Engineer: The target is 50S ribosomal protein L24 from Bertelyvirus, possibly just one domain of it: MSPTEVKKKIKVGSRVRIRKGTPVFAEGHGDKPVRTVARPSWVNVNTLTPRGKVGWIGSGNKQYLVAIGAIEDMEDFS

The starting binder is an antibody Fv, numbered sequentially along each chain: VH: DVQLQESGPSLVKPSQTLSLTCSVTGDSITDGFWSWIRKFPGNRLEYMGYVDNQGSTQYNPSLKSRISITRDTSKNQYYLDLNSVTTEDTATYYCANAEGDYWGQGTLVTVSA VL: DIVLTQSPATLSVTPGNSVSLSCRASQSVGTDLHWYQQKSHESPRLLIKFASTLESGIPSRFSGSGSGTDFTLSINSVETEDFGMYFCQQDLFLPFTFGGGTKLEIK

A model of the two together, with the target as the first chain:
């Protein structure tokens, strides 16, 4: 699925894959990445933000964010 | 030109539900992010929450049990419901796009017995 | 919650002089920090987005700087129409928050 198609379909509840090399930002660390994605990783979307971020709740019950353009794929589900 | 306008009652009794409508003209609400913000007496602003372009909502946790934001894309409107109000909810309520480019004029809602 | 602390609370200035308003965040917000003006009986007006980008239609005497936790709104040669409230706002992490405001008033 192209990045453009992913952007049109992504919503809260989607399961999405983050591209390798993507900087990940965490609540409490501001604009300093807490890690770079070492291999494509799946997350469950909790948040879409007005500034083009995609968020999930991860370790420590904290919000984690990536740019929406870093999403390379999403699951079909039912 | 995009325009937003709040409508609803100016006086609400304690324990009732405060219900407001934001009417949007000049563009469709379907692909946007749409927010409610309020200003208390004393010039304190609070971001209440928003509805995203897929219809999902994010709420300020201080309001999570009481707030609902919904939209009707066929009417090009979105809505605020705030349940179980108290006098602490007296404020001017604004609708705005989430980026803050467009604001309604604001509507004062007084919560009083 | 990310707390935005604005200082000073009130700033008295003679028209024609320049001023700077401070906004400090309790944790880094990168450049997801925006400035609004609100005059009496008006809605907020977006001035600066992303810390330093001037919104279309805003006079060039307004400028913004900073990143992370320390941000400044500058007004060169204040005009009488500039008096009112100024708020900073962050939208990096939920809940989105506003600063307490700075009142700009005539000296």

Where does it sit?

Analyst: The heavy chain meets target K8, K11 and V12, and the stretch from N46 to R51. The light chain shares that stretch and reaches target A26 to D31, K53, Q63 and L65. All structures and effects here come from computation, not experiment. Each mutation is made on the template, the best design so far.

Engineer: Heavy-chain S56, in CDR-H2, rests against target V12. What consequence does S56→P have?

Analyst: Predicted binding becomes weaker. Proline still touches V12, but heavy-chain Q54 loses its hydrogen bond to the target K8 backbone, and light-chain contacts shift. Proline restricts the backbone, which may disturb this loop.

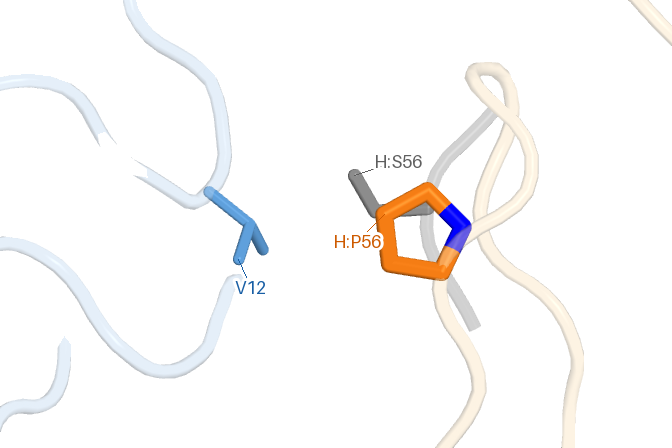
Heavy-chain S56→P beside target V12, with the old side chain gray, the new one orange and target residues blue. Each close-up shows one of several predicted models, with close polar atoms joined by dashes; the text follows the consensus of the predictions, so the two can differ.

Engineer: Heavy-chain N53, in the same loop, only grazes target L48. Tell me if N53→G compromises binding.

Analyst: Yes, the prediction is that it does. Glycine makes no steady contact, and light-chain F93 slips off target Q63. So little direct contact is lost that extra loop flexibility may be the cause.

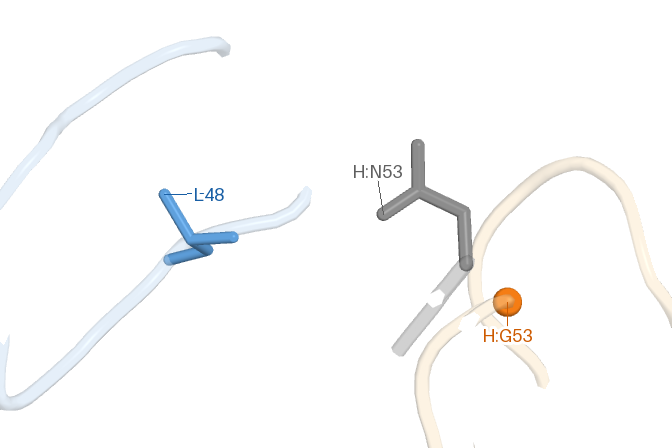
Heavy-chain N53→G near target L48.

Engineer: Heavy-chain A98, in CDR-H3, sits against target P50. Does the A98→T variant retain, exceed or fall short of the template's binding?

Analyst: It is predicted to fall short. Threonine keeps the P50 contact, while the bond from heavy-chain Q54 to target K8 disappears. A branched, polar side chain may fit less well than a methyl beside the proline ring.

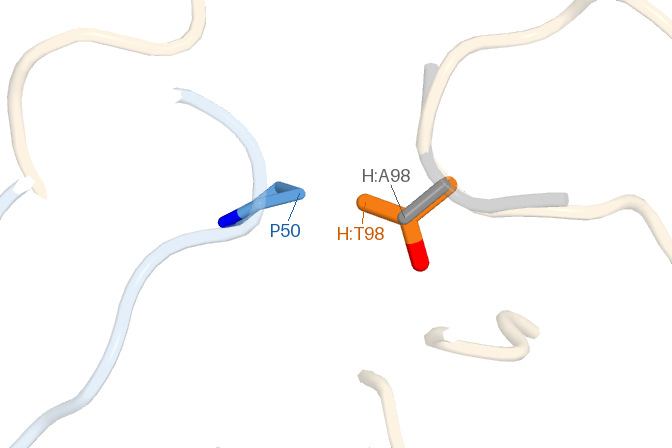
Heavy-chain A98→T beside target P50.

Engineer: Heavy-chain Y50, in CDR-H2, hydrogen-bonds to the target L48 backbone and lies against P50. Does Y50→H make a better binder?

Analyst: No, a far worse one in the model. Histidine hardly reaches either residue, and heavy-chain Q58 moves its backbone bond from target N46 to L48. Tyrosine probably has the length to cover the proline and place a hydroxyl on the strand at once.

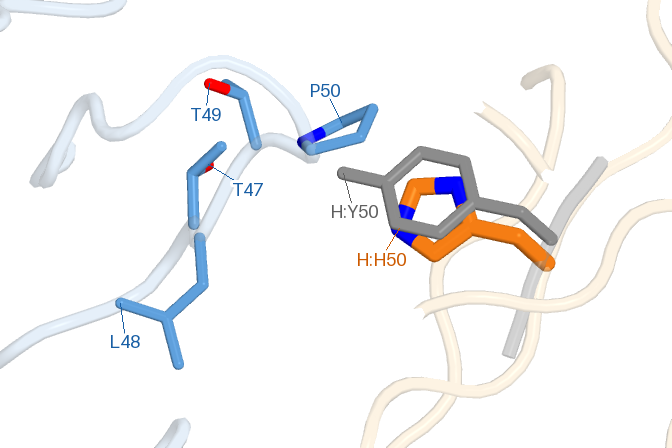
Heavy-chain Y50→H with target T47, L48, T49 and P50.

Engineer: Back to heavy-chain N53 and its faint touch on target L48. Does N53→V weaken binding?

Analyst: No, predicted binding looks unaffected, so the template stays. Valine has no steady contact, and the salt bridge from light-chain D32 to target K53 drops out. Since valine is tolerated and glycine is not, having a side chain may matter mainly for loop shape.

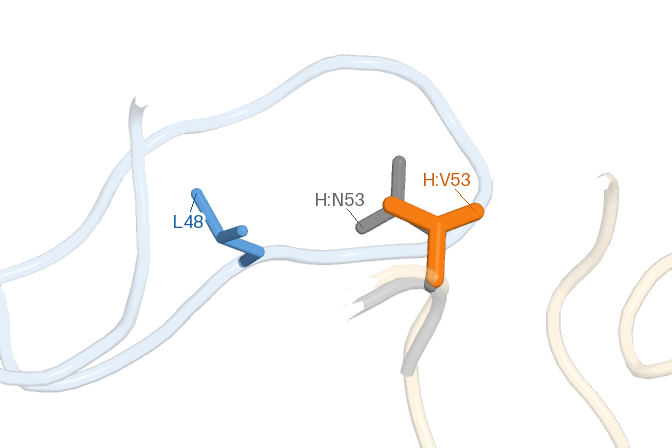
Heavy-chain N53→V near target L48.

Engineer: Light-chain F93, in CDR-L3, lies across target A26, E27, G30, Q63 and L65. With F93→E, is binding tightened or loosened?

Analyst: Loosened, by the look of the prediction. Glutamate bonds to the target G28 backbone, while light-chain Q27 loses its own bond there. The ring's packing is gone, and a polar link seems a poor substitute.

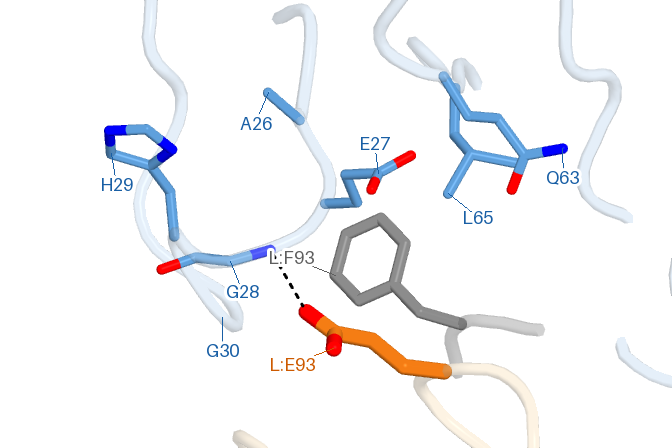
Light-chain F93→E with target A26 through G30, Q63 and L65.

Engineer: Heavy-chain Q54, in CDR-H2, bonds to the target K8 backbone and leans on K11. What follows from Q54→P?

Analyst: Computed binding becomes weaker. Proline touches target K11 and L48 but cannot donate the hydrogen bond. That loss, or a stiffer loop, probably outweighs new light-chain contacts with target D31.

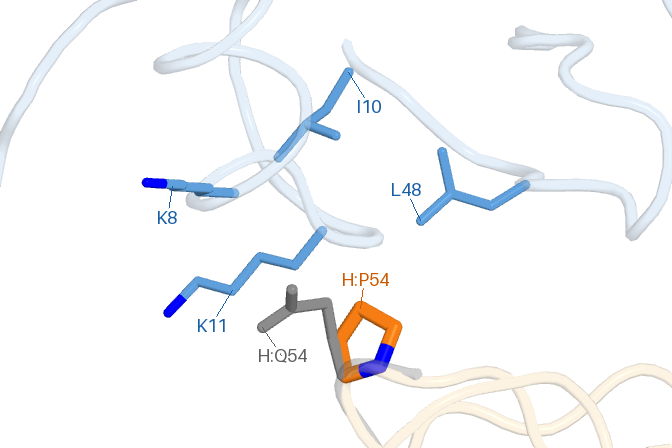
Heavy-chain Q54→P with target K8, I10, K11 and L48.

Engineer: Take light-chain F93 again, spanning the patch from target A26 to L65. Tell me if F93→R compromises binding.

Analyst: Yes, modelled binding suffers. Arginine bonds to the target A26 backbone but does not reproduce the packing, and forms no salt bridge with target E27. Neither charge appears to replace a flat ring.

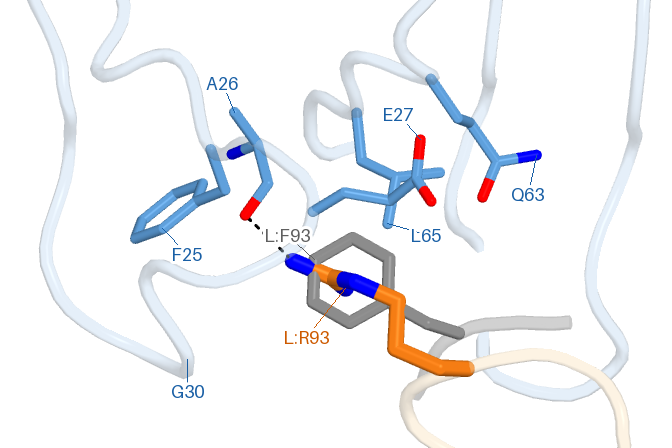
Light-chain F93→R with target F25, A26, E27, G30, Q63 and L65.

Engineer: How does light-chain F93→V, on that same patch, compare with the template?

Analyst: It falls short in the prediction. Valine merely brushes target G30, and hydrogen bonds gained elsewhere, to target T47 and D31, do not make up for it. Being hydrophobic is evidently not enough without reach.

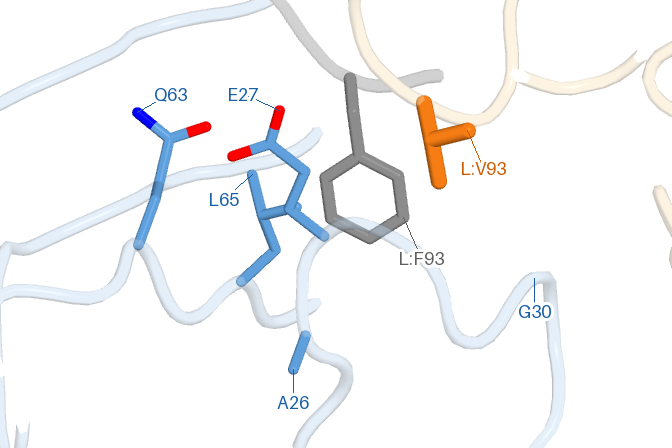
Light-chain F93→V with target A26, E27, G30, Q63 and L65.

Engineer: Does light-chain F93→W, replacing the ring on that patch, make a better binder?

Analyst: Yes, it is predicted to, and it becomes the template. Tryptophan covers target A26, E27, Q63 and L65, extends to F25 and hydrogen-bonds to the G30 backbone. The indole offers both a broader face and an NH donor. That apparently outweighs losing the links from light-chain Q27 to target G28 and light-chain D32 to target K53.

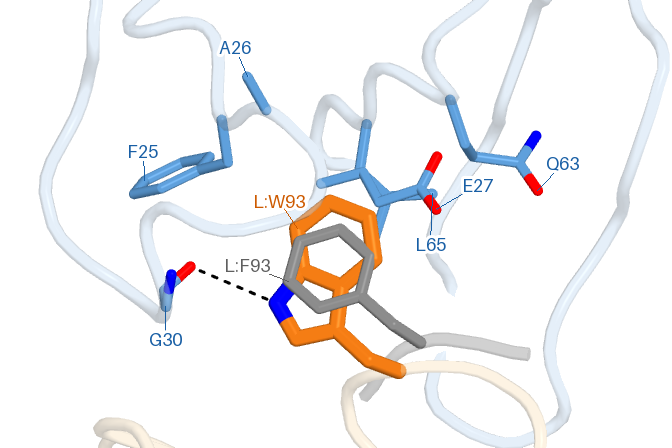
Light-chain F93→W with target F25, A26, E27, G30, Q63 and L65.

Engineer: Heavy-chain S56 still rests on target V12. Does S56→Q weaken binding?

Analyst: Yes, by a large predicted margin. Glutamine keeps the V12 contact, while distant light-chain W93 loses its bond to target G30. With proline also losing, small serine may fit best, though the local contacts don't explain so large a drop.

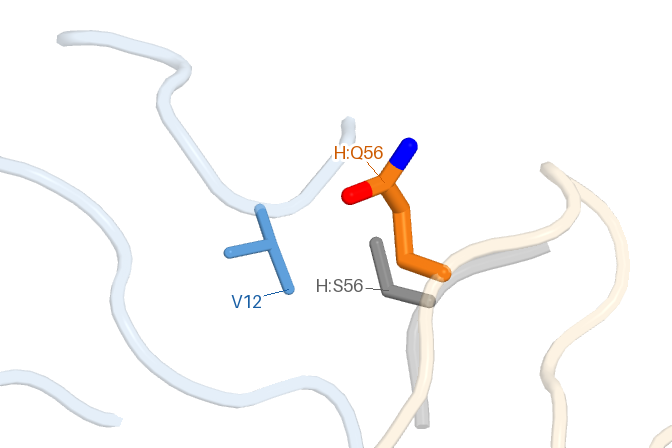
Heavy-chain S56→Q beside target V12.

Engineer: Light-chain W93 covers target F25 to E27, Q63 and L65, and bonds to G30. With W93→G, is binding tightened or loosened?

Analyst: Greatly loosened, in the model. Glycine holds no steady contact, and light-chain L92 settling against target G30 does not compensate. This fits the view that the patch needs a large aromatic face.

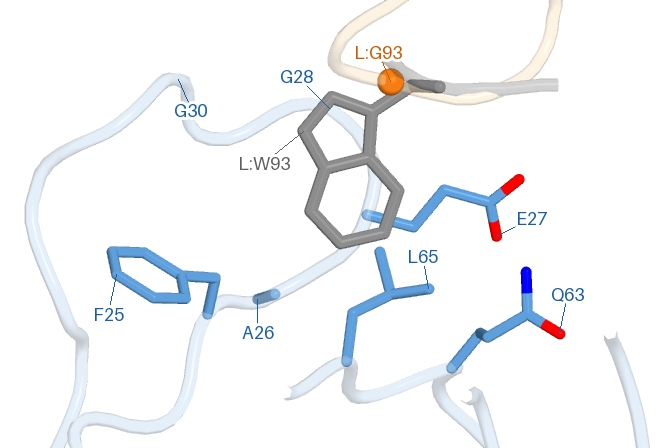
Light-chain W93→G with target F25 through G28, G30, Q63 and L65.

Engineer: Light-chain F96, in CDR-L3, sits against target P50. What consequence does F96→W have?

Analyst: Predicted binding becomes much weaker. Tryptophan still meets P50, but heavy-chain Y50 loses its packing there. Target R51 also loses its bond to the heavy-chain E99 backbone and its packing with light-chain H34. The bigger ring probably crowds its neighbours in an already filled space.

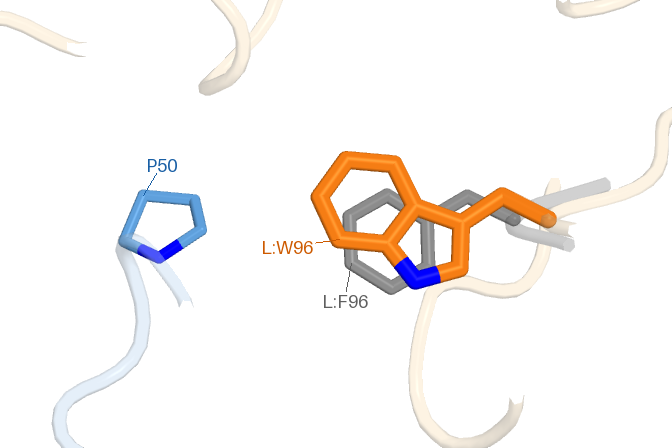
Light-chain F96→W beside target P50.

Engineer: Light-chain S28, in CDR-L1, hydrogen-bonds to target D31. Tell me if S28→N compromises binding.

Analyst: No, computed binding is about level, and the template is unchanged. Asparagine bonds to both the side chain and backbone of D31 and touches target H29 and G30. Light-chain W93 loses its bond to target G30, so gains and losses may cancel.

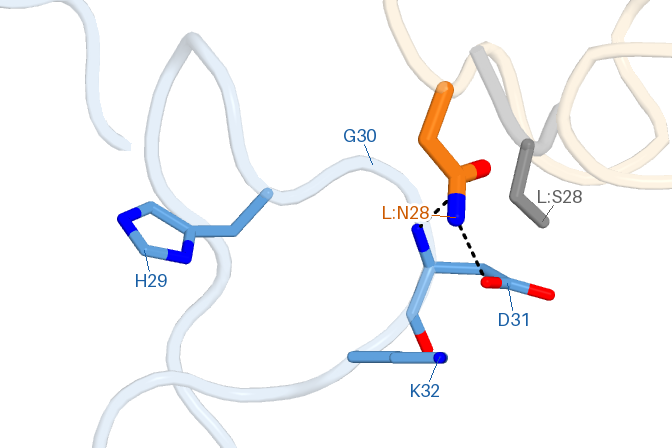
Light-chain S28→N with target H29, G30, D31 and K32.

Engineer: Light-chain D91, in CDR-L3, presses against target R51 and forms a salt bridge with it. Does D91→E retain, exceed or fall short of the template?

Analyst: It is expected to fall short. Glutamate keeps both interactions, but light-chain H34 no longer packs against R51. The charge is the same, so the extra methylene probably upsets the fit around the arginine.

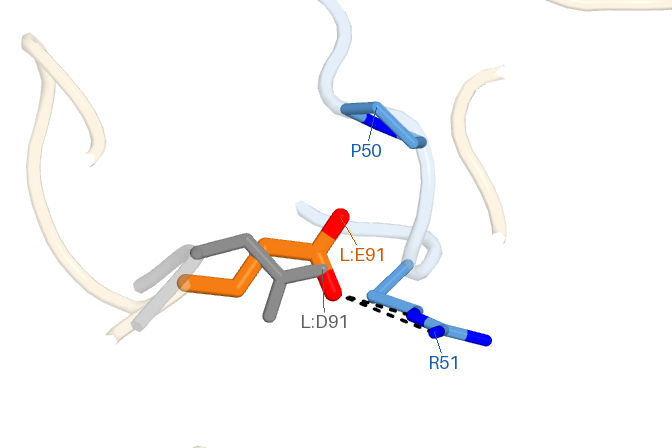
Light-chain D91→E with target P50 and R51.

Engineer: In the template, light-chain L94 of CDR-L3 only skims target T47. Does L94→F make a better binder?

Analyst: Yes, according to the prediction, and it joins W93 in the template. Phenylalanine itself makes no steady target contact. Instead, heavy-chain Q58 bonds to target T47, light-chain Q27 settles on target G28, and light-chain S28 gains a backbone bond with target D31. The benefit may be indirect, through positioning of nearby loops, but the contacts don't settle that.

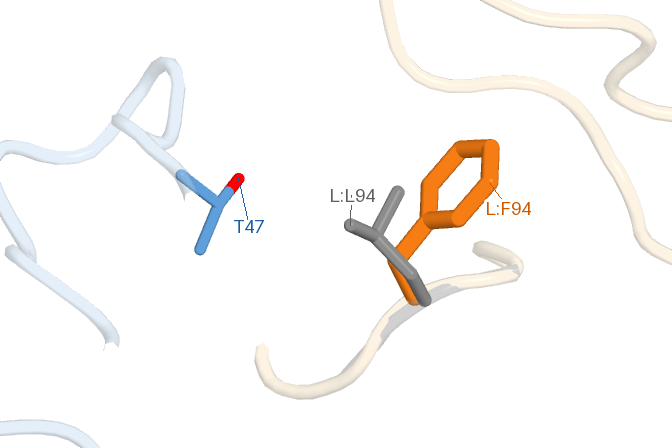
Light-chain L94→F near target T47.

Engineer: Heavy-chain F33, in CDR-H1, lies along target L48, T49 and P50. Does F33→I weaken binding?

Analyst: Yes, sharply, in the prediction. Isoleucine reaches only P50, and heavy-chain E99 loses both its packing and its backbone bond with target R51. The ring likely spans this stretch and helps hold it in place.

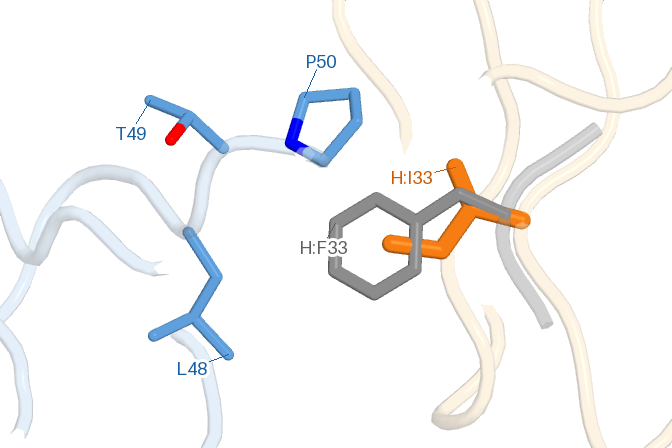
Heavy-chain F33→I with target L48, T49 and P50.

Engineer: Which design comes out best overall?

Analyst: The one with light-chain F93→W + L94→F. It is predicted to bind far better than the start, with a confidently modelled interface: VH: DVQLQESGPSLVKPSQTLSLTCSVTGDSITDGFWSWIRKFPGNRLEYMGYVDNQGSTQYNPSLKSRISITRDTSKNQYYLDLNSVTTEDTATYYCANAEGDYWGQGTLVTVSA VL: DIVLTQSPATLSVTPGNSVSLSCRASQSVGTDLHWYQQKSHESPRLLIKFASTLESGIPSRFSGSGSGTDFTLSINSVETEDFGMYFCQQDLWFPFTFGGGTKLEIK

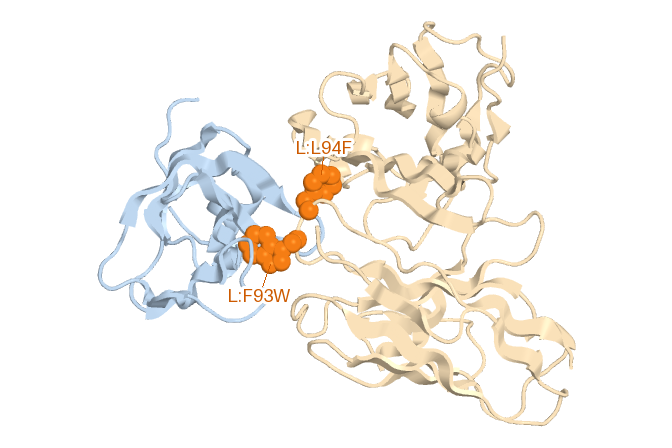
The whole final complex, target pale blue and binder pale orange, with side chains that differ from the start as orange spheres.

Engineer: So what does this target want from a binder?

Analyst: The predictions favor a close fit around target L48 to R51. That means an aromatic ring at heavy-chain 33, tyrosine at heavy-chain 50 to reach the L48 backbone, small alanine at heavy-chain 98 and phenylalanine at light-chain 96. Target R51 is best served by the short aspartate at light-chain 91, with light-chain H34 and heavy-chain E99 alongside.

On the patch formed by target F25 to G30, Q63 and L65, they favor a large aromatic at light-chain 93, with tryptophan the best tried. Next door, phenylalanine at light-chain 94 seems to help indirectly. At the edges, they favor keeping heavy-chain Q54 and S56, while light-chain 28 accepts serine or asparagine and heavy-chain 53 accepts asparagine or valine.

They argue against charged or small residues at light-chain 93, proline or glycine at the CDR-H2 positions tried, and glutamine at heavy-chain 56. Around target P50 and R51, avoid both shrinking the aromatic rings and enlarging side chains that already fit.